Antibody Fv variants against a DOD-type homing endonuclease domain

The antibody covers a largely hydrophobic surface made of one face of a helix, the loop and strands that follow it, and part of the N-terminal segment, with a few charged side chains among them. This surface belongs to a DOD-type homing endonuclease domain-containing protein from Armatimonadota, and the sequence used may be one domain of it.

Target sequence: MGNPKLTGILTVTPGRNVIEGLESYFAANGCVRIADSARRNAEGQKYKKGYEVRLVAASLDELFDIQGLLVEAGLSFGRPYVKARRIVQPIYGRDNVKRFLELMGESLDI

Starting Fv: VH: QVQLVQSGAEVKKPGASVKVSCKAFGYTFTDYSIHWVRQAPGQGLEWVGWIIPELDLTNYAQKFQGRVTMTRDTSISTAYMELSRLRSDDTAVYYCARAEKFSWDLDIWGQGTMVTVSS VL: DIQMTQSPSSVSASVGDRVTIACRASESVQGYLNWYQQRPGKAPQLLIYAASSLQSGVPSRFSGSGSGTDFTLTINSLQPEDFATYYCQQSILRRATFGGGTKLEIK

Computed backbone of the complex, before any changes:
């Protein structure tokens, strides 16, 4: 079973410092994974890969800074994990990913 | 069986240091994090800090910054907590506890190590 | 830091009673809230993680609910072995922050 997920997306506009902080992390090493709609239609509820934004932290201090910014932005986030010896902070879920990308000034049709 | 076994009770004088060990059994030590939590007699739980053995990453509660060092030896699946410049209000039971990496869900706890600091 | 406030600080109840313990966070912790049980003289044990998920081996008479800042632990049909101190803990941000505990005494 994957990481616990939270519902309840906060729609309050975060302050500029919060957005700038998240932009800095996202621009540095962030990436986005989009659900494959063809596979989702074919597999239904068995298709477990979803929308994900990955932010990379170089230290625990950075990880906690990212998490604080996400909380202030009203975004739910998943449990961090290690990949290629880097700390990854995921943001899961279509609504969360869409909201994050909107805050970053990205316009994605998801 | 999954368990954490800690070193025995310690009696120390103020100003000394103590090093408590926490040996892991029954799981892959580097797949999880180790937290340290203390409890003064009759008091609640107080988080001291944590280590992620795989990356040798640590983070400490502000109260202990500069006095605590958490280390590990992955070859023997053991974590350590060293607390220096001890004072009487450091008297407590010190627990190690396991969580998945980057988690605070403390699912397995050691038996605790009583550290007594007295003149 | 996020402050965790538990209430009541202690409660006396009889076997078979329904007991509810409250935990409030000073800021939203979303659903990242855990509950621990500590029997006298023993290490704490995880009861509930993610606000409402029961840890393996925990009896179904225990339940957790809440999100954001307000959480509850409920024990239905209290048993003698439930005499213990209960702690909530936020698990969303750096440095695990525990509530002050609620001591449950059996009448």
């Amino acid at each position: 079973m994957g990481n616990p997920k939270l519902t309840g997306i906060l729609t309050v506009t975060p302050g500029r410092n919060v957005i700038e902080g998240l932009e800095s992390y996202f621009a540095a090493n962030g990436c986005v994974r989009i659900a494959d709609s063809a596979r989702r239609n074919a597999e239904g509820q068995k298709y477990k890969k979803g929308y994900e934004v990955r932010l990379v932290a170089a230290s625990l201090d950075e990880l906690f800074d990212i998490q604080g910014l996400l909380v202030e932005a009203g975004l739910s986030f998943g449990r961090p994990y290690v990949k290629a010896r880097r700390i990854v902070q995921p943001i899961y879920g279509r609504d969360n990913v869409k909201r994050f990308l909107e805050l970053m000034g990205e316009s994605l049709d998801i | 069986q999954v368990q954490l076994v800690q070193s025995g009770a310690e009696v120390k004088k103020p100003g000394a240091s103590v090093k408590v060990s926490c040996k892991a059994f029954g799981y892959t030590f580097t797949d999880y994090s180790i937290h340290w939590v203390r409890q003064a007699p009759g008091q609640g739980l107080e988080w001291v800090g944590w280590i992620i053995p795989e990356l040798d990453l640590t983070n400490y509660a502000q109260k202990f910054q500069g006095r605590v060092t958490m280390t590990r030896d992955t070859s023997i699946s053991t974590a350590y907590m060293e607390l220096s410049r001890l004072r009487s209000d450091d008297t407590a039971v010190y627990y190690c506890a396991r969580a998945e990496k980057f988690s605070w869900d403390l699912d397995i706890w050691g038996q605790g190590t009583m550290v007594t600091v007295s003149s | 830091d996020i402050q965790m406030t538990q209430s009541p600080s202690s409660v006396s109840a009889s076997v078979g009673d329904r007991v509810t313990i409250a935990c409030r966070a000073s800021e939203s912790v979303q659903g990242y809230l855990n509950w621990y049980q500590q029997r006298p003289g023993k290490a704490p044990q995880l009861l509930i993680y993610a606000a409402s998920s029961l840890q393996s081996g925990v009896p179904s008479r225990f339940s957790g609910s809440g999100s954001g800042t307000d959480f509850t632990l409920t024990i239905n049909s209290l048993q003698p072995e439930d005499f213990a101190t209960y702690y909530c803990q936020q698990s969303i941000l750096r440095r695990a922050t525990f509530g002050g505990g609620t001591k449950l005494e059996i009448k």

All structures and binding effects described here are computed, and none has been measured. Antibody residues are marked HC for heavy chain or LC for light chain, and numbering runs sequentially along each chain.

At the start, HC Phe102 in CDR-H3 lies among target Leu60, Leu63, Pro80, Tyr81, Val82 and Ile87. Target Phe64, on the helix, meets HC Trp50, HC Asn59, HC Trp104 and LC Arg94. In CDR-L1, LC Gln30 and LC Tyr32 hydrogen bond to the target backbone at Leu75 and Phe77, respectively. Each round makes one mutation in the working design, the best variant so far, and is compared with it.

Round 1 makes HC N59S in CDR-H2, and the ranking holds about level. The asparagine rests against target Phe64, while the smaller serine touches both Phe64 and Leu60. Either small polar side chain seems to suit this spot beside the helix. The starting Fv remains the working design.

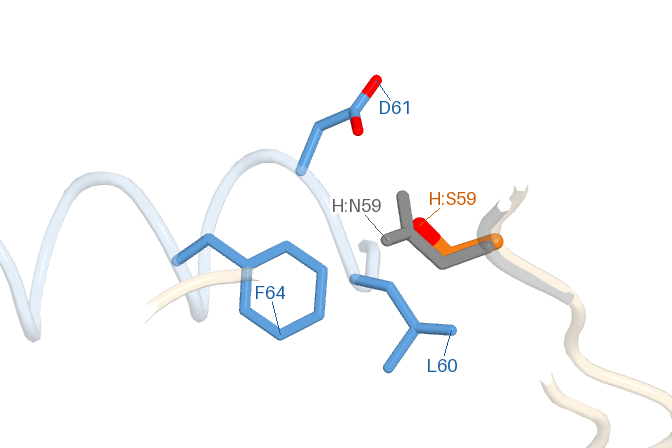
HC N59S is shown with the old side chain in gray, the new one in orange, and target Leu60, Asp61 and Phe64 in blue. Only one of the repeated predictions is pictured each time, with dashes for its possible hydrogen bonds; the description keeps to bonds found in a majority of the models.

In round 2, with LC S91G in CDR-L3, the modelled interface improves. Neither serine nor glycine holds a contact with the target. Nearby, however, LC Arg94 gains a salt bridge to target Asp61, while HC Trp50 and HC Trp104 leave target Phe64 and HC Phe102 leaves target Leu60. Glycine allows backbone shapes that other residues disfavor, so it may let the loop bring its arginine to the aspartate. The mutation is carried forward.

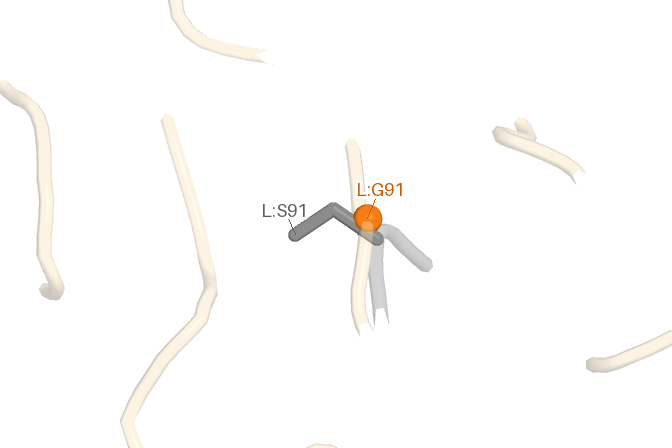
LC S91G is shown with no target residue near enough to draw.

Round 3 tries LC L93S in the same loop, with little change by the score. The leucine leans on target Gln67, and the shorter serine has no lasting partner. LC Ile92 also loses target Phe77, while HC Leu55 picks up target Arg85. These changes may be minor or may offset each other. The leucine stays.

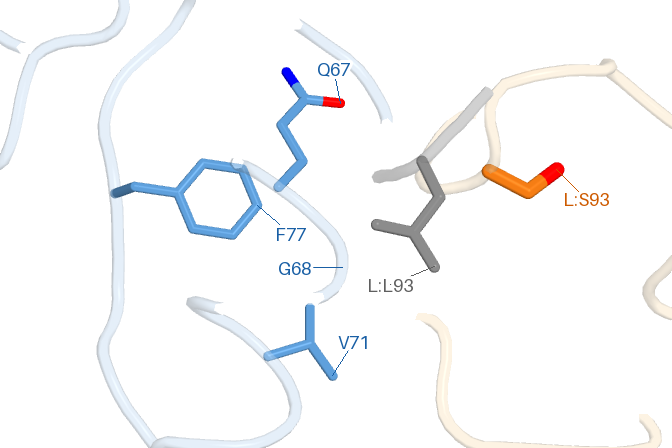
LC L93S appears with target Gln67, Gly68, Val71 and Phe77.

Round 4 introduces HC W104Y in CDR-H3, which outperforms the working design in silico. The tryptophan has no persistent target contact by this point, and neither does the tyrosine. Elsewhere, LC Ile92 and LC Leu93 settle against target Val71, as LC Ile92 gives up target Phe77 and HC Phe102 gives up target Tyr81. The effect looks indirect: perhaps the smaller ring lets CDR-L3 sit better against the helix. Tyrosine joins the working design.

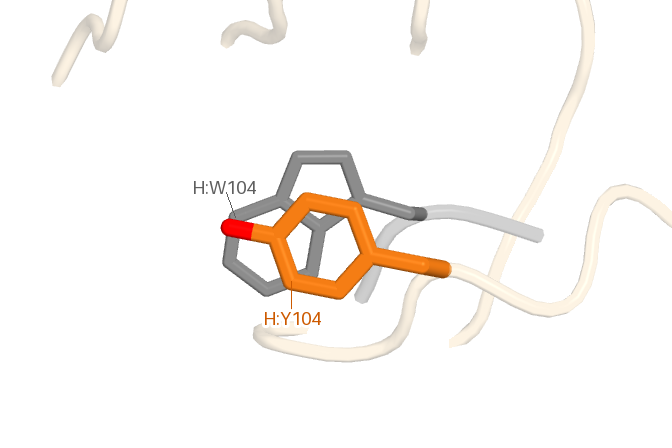
HC W104Y is shown with no target residue within drawing range.

Round 5 places LC G31E in CDR-L1 and ranks about the same. Neither residue engages the target consistently, so the added carboxylate finds no steady partner there. Glycine is retained.

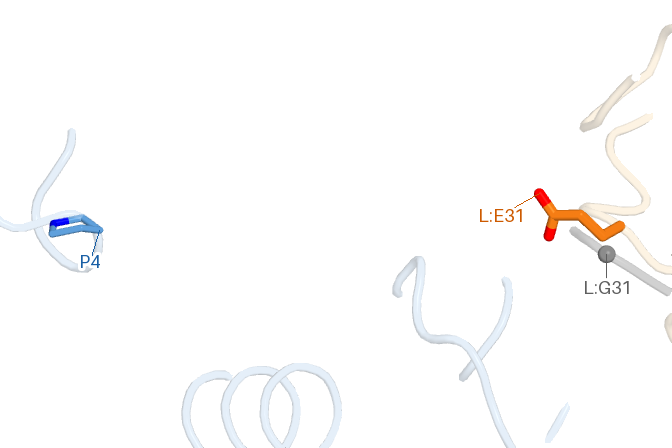
LC G31E appears beside target Pro4.

Round 6, LC A50M in CDR-L2, leaves the modelled interface about as good as before. The position is near the target's N-terminal loop, but the alanine has no stable contact in the working design, and the long, flexible methionine establishes none. It is not kept.

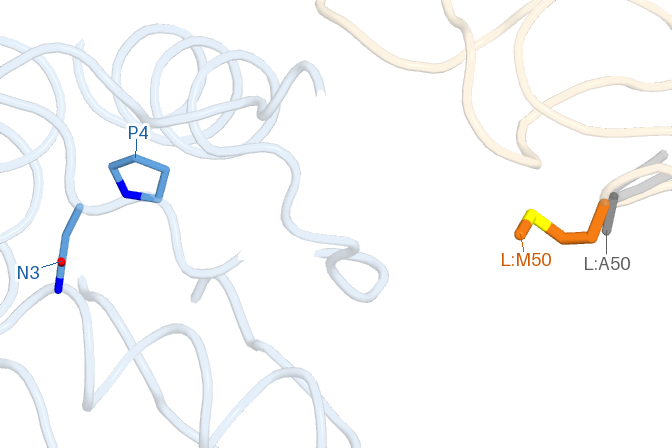
LC A50M is drawn with target Asn3 and Pro4.

Round 7 tests LC A50L, and the variant roughly ties with the working design. The branched leucine, like the alanine, forms no lasting contact. Extra hydrophobic bulk here appears tolerated but unused, and alanine remains.

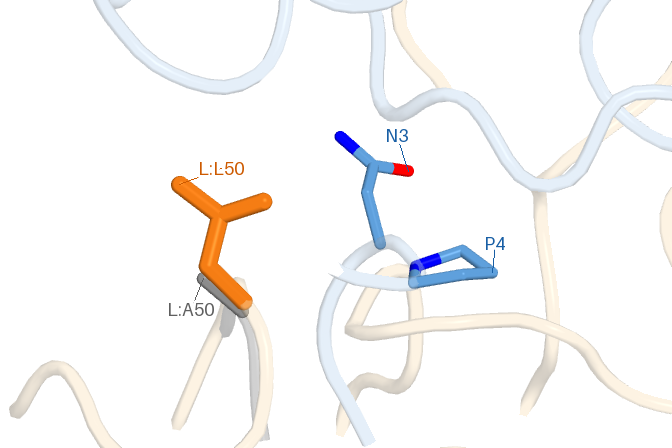
LC A50L is drawn with target Asn3 and Pro4.

Round 8 makes LC I92L in CDR-L3, with no appreciable change in rank. Isoleucine touches target Val71, and leucine reaches both Val71 and Phe77. The two side chains are alike in size and hydrophobicity, and the extra contact brings no evident benefit, so isoleucine stays.

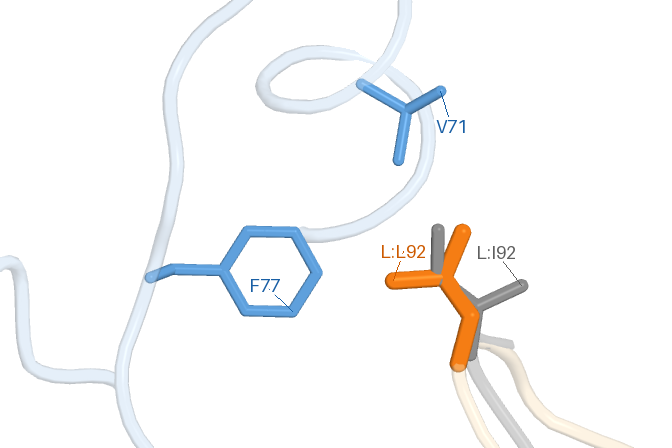
LC I92L is shown with target Val71 and Phe77.

Round 9 tries LC I92P, which is comparable to the working design by the score. Proline loses the contact with target Val71, and the antibody shifts on the target. LC Gln30 loses its hydrogen bond to target Leu75, while HC Leu55 gains target Arg85 and HC Phe102 gains target Arg79 and Tyr81. The HC gains may compensate for the LC losses. Proline is not adopted.

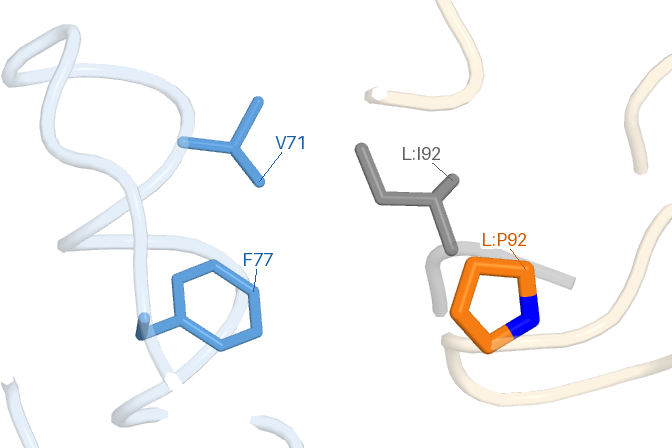
LC I92P is shown with target Val71 and Phe77.

Round 10 puts LC Y32W into CDR-L1, and the variant ranks higher. The tyrosine hydrogen bonds to the backbone of target Phe77. The tryptophan instead lies against target Asn3, Pro4, Gly78 and Arg79, spanning two loops. Framework residue LC Leu46 gains target Met1, and LC Leu93 loses target Val71. A broad, flat indole is well suited to proline and exposed backbone, though this round cannot show that the new packing causes the gain. It does suggest that the tyrosine's hydrogen bond is dispensable. Tryptophan is carried forward.

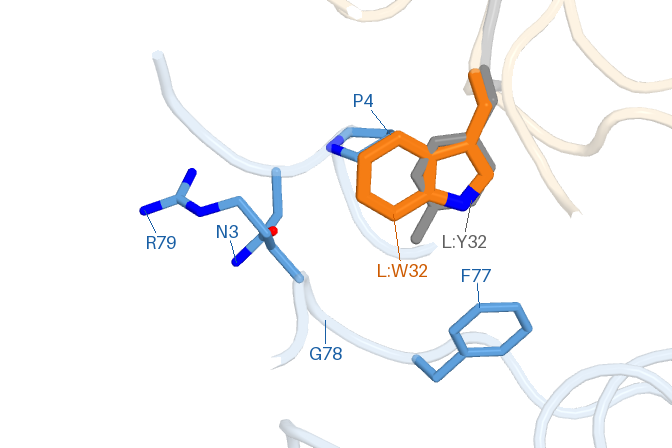
LC Y32W appears with target Asn3, Pro4, Phe77, Gly78 and Arg79.

Round 11, LC I92Y, performs about equally in silico. Tyrosine contacts target Val71 just as isoleucine does. HC Leu55 gains target Val82 and Arg85, and HC Leu57 gains target Ile87, but the bond from LC Gln30 to target Leu75 is lost. This position seems to accept quite different shapes, and the working design is unchanged.

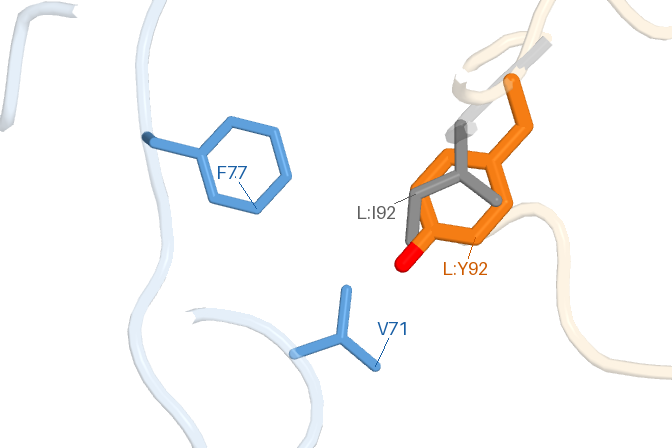
LC I92Y is drawn with target Val71 and Phe77.

In round 12, with HC N59F in CDR-H2, the modelled interface deteriorates sharply. Both asparagine and phenylalanine lie against target Phe64, so the contacts do not explain the drop. Since serine was tolerated, one possibility is that a large, rigid ring fits poorly here, even beside a hydrophobic partner. Asparagine is retained.

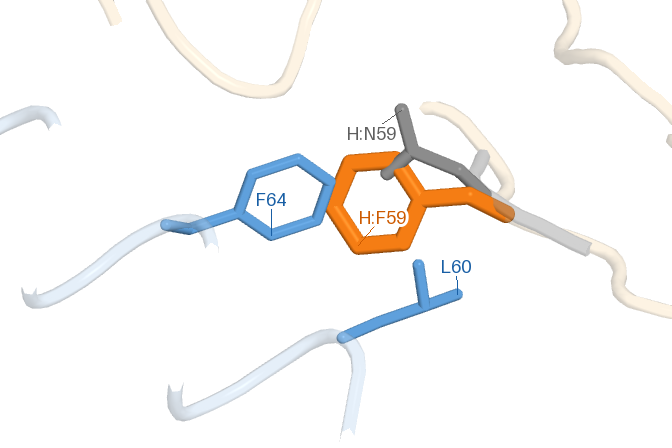
HC N59F is shown with target Leu60 and Phe64.

Round 13 makes the neighboring mutation HC T58M, and the ranking hardly moves. Threonine only grazes target Leu60, and the longer methionine does no more, which suggests a peripheral position. Threonine stays.

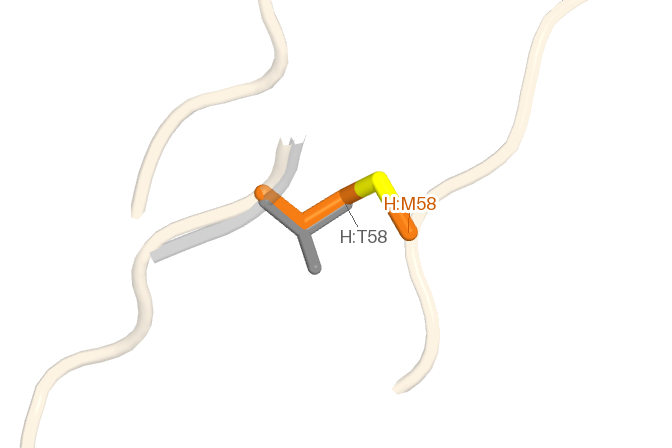
HC T58M is shown with no target residue close enough to include.

Round 14 tests LC Q55S in CDR-L2 and is neutral by the score. Glutamine rests against target Met1, whereas serine just brushes it. That contact with the target's N-terminus apparently contributes little. The mutation is not kept.

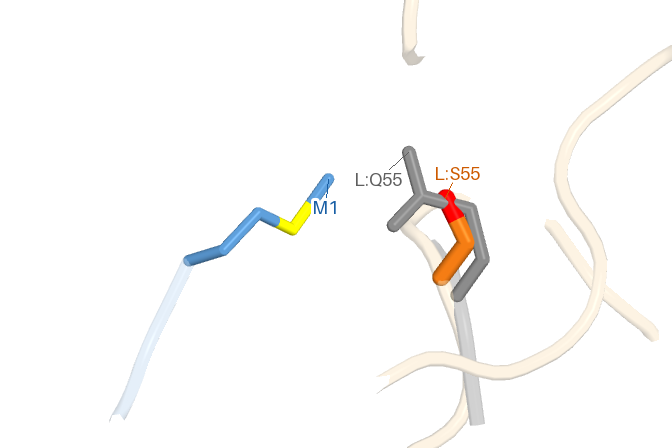
LC Q55S appears beside target Met1.

Round 15 introduces HC D105A in CDR-H3, which ranks alongside the working design. Both side chains touch target Met1, so the contact does not need the negative charge. HC Leu55 gains target Val82, and the backbone of HC Lys101 gains a hydrogen bond to target Arg79, with no net advantage. Aspartate remains.

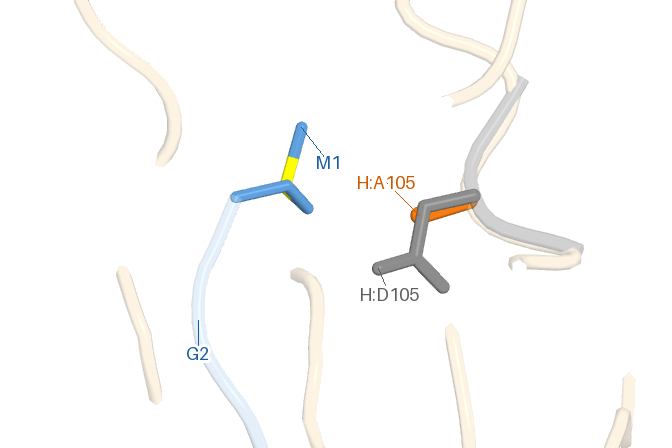
HC D105A is drawn with target Met1 and Gly2.

Round 16 tries LC W32H, and performance in silico is about the same. Histidine keeps none of the tryptophan's steady contacts with target Asn3, Pro4, Gly78 and Arg79. Target Met1 also loses its backbone hydrogen bond with HC Glu100 and its packing with HC Asp105 and HC Asp107. In exchange, the HC Lys101 backbone bonds to target Arg79 and LC Leu93 returns to target Val71. Either these gains compensate, or the benefit in round 10 owes more to removing tyrosine than to the indole's packing. Tryptophan stays.

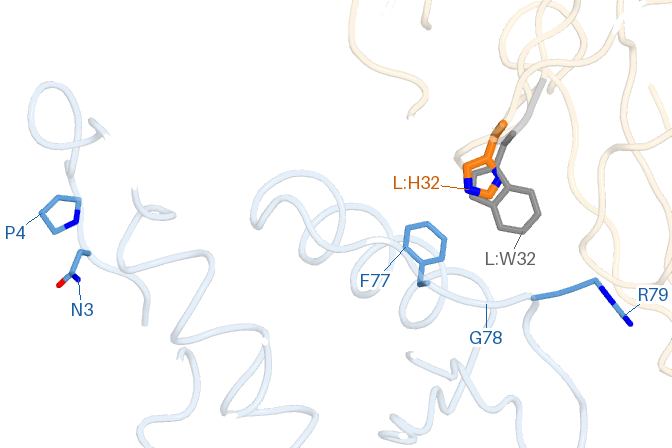
LC W32H appears with target Asn3, Pro4, Phe77, Gly78 and Arg79.

Round 17 makes HC F102L in CDR-H3, and the variant underperforms in silico. Phenylalanine reaches target Leu63 on the helix as well as Pro80, Val82 and Ile87. Leucine keeps the latter three and adds target Tyr81, but misses Leu63. HC Trp50 also loses target Leu60, and LC Ile92 trades target Val71 for Phe77. The aromatic ring probably fills the space between helix and strands better than the smaller side chain. Phenylalanine is retained.

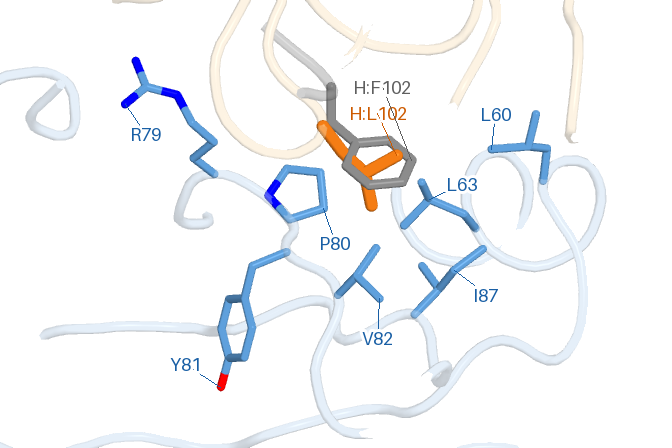
HC F102L is shown with target Leu60, Leu63, Arg79, Pro80, Tyr81, Val82 and Ile87.

The best design overall is the working design from round 10, carrying LC S91G, HC W104Y and LC Y32W. It ranks far higher than the start, and its interface is predicted with confidence.

Final Fv: VH: QVQLVQSGAEVKKPGASVKVSCKAFGYTFTDYSIHWVRQAPGQGLEWVGWIIPELDLTNYAQKFQGRVTMTRDTSISTAYMELSRLRSDDTAVYYCARAEKFSYDLDIWGQGTMVTVSS VL: DIQMTQSPSSVSASVGDRVTIACRASESVQGWLNWYQQRPGKAPQLLIYAASSLQSGVPSRFSGSGSGTDFTLTINSLQPEDFATYYCQQGILRRATFGGGTKLEIK

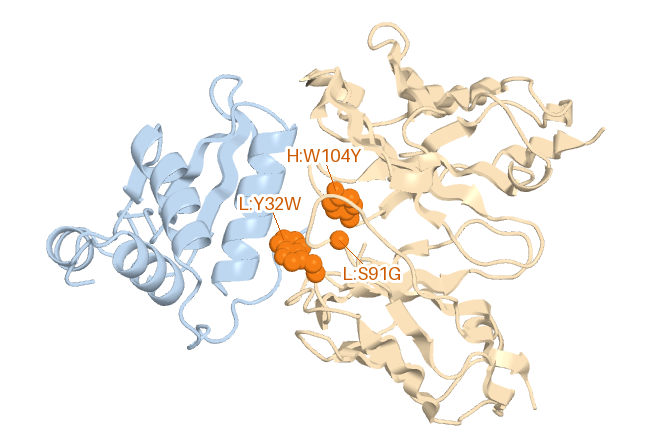
The whole final complex is shown with the target in pale blue, the antibody in pale orange, and the side chains that differ from the start as orange spheres.

Against this target, the predictions favor phenylalanine over leucine at HC 102, set among target Leu63, Pro80, Val82 and Ile87. Along the helix, they favor a small polar residue at HC 59 beside target Phe64. In the best model, HC Trp50 and HC Leu57 cover target Leu60 and LC Arg94 pairs with target Asp61, although none of these is tested by mutation. At LC 32, facing the target's loops, tryptophan is preferred to tyrosine, and histidine does about as well as tryptophan. Glycine at LC 91 and tyrosine at HC 104 are favored without steady target contacts of their own, probably through the way the antibody loops sit.

The substitutions tried at LC 31, 50, 55, 92 and 93 and at HC 58 and 105 leave predicted binding about the same, even where they add contacts. What the predictions disfavor is a bulky ring such as phenylalanine at HC 59 and, less severely, trading the ring at HC 102 for leucine.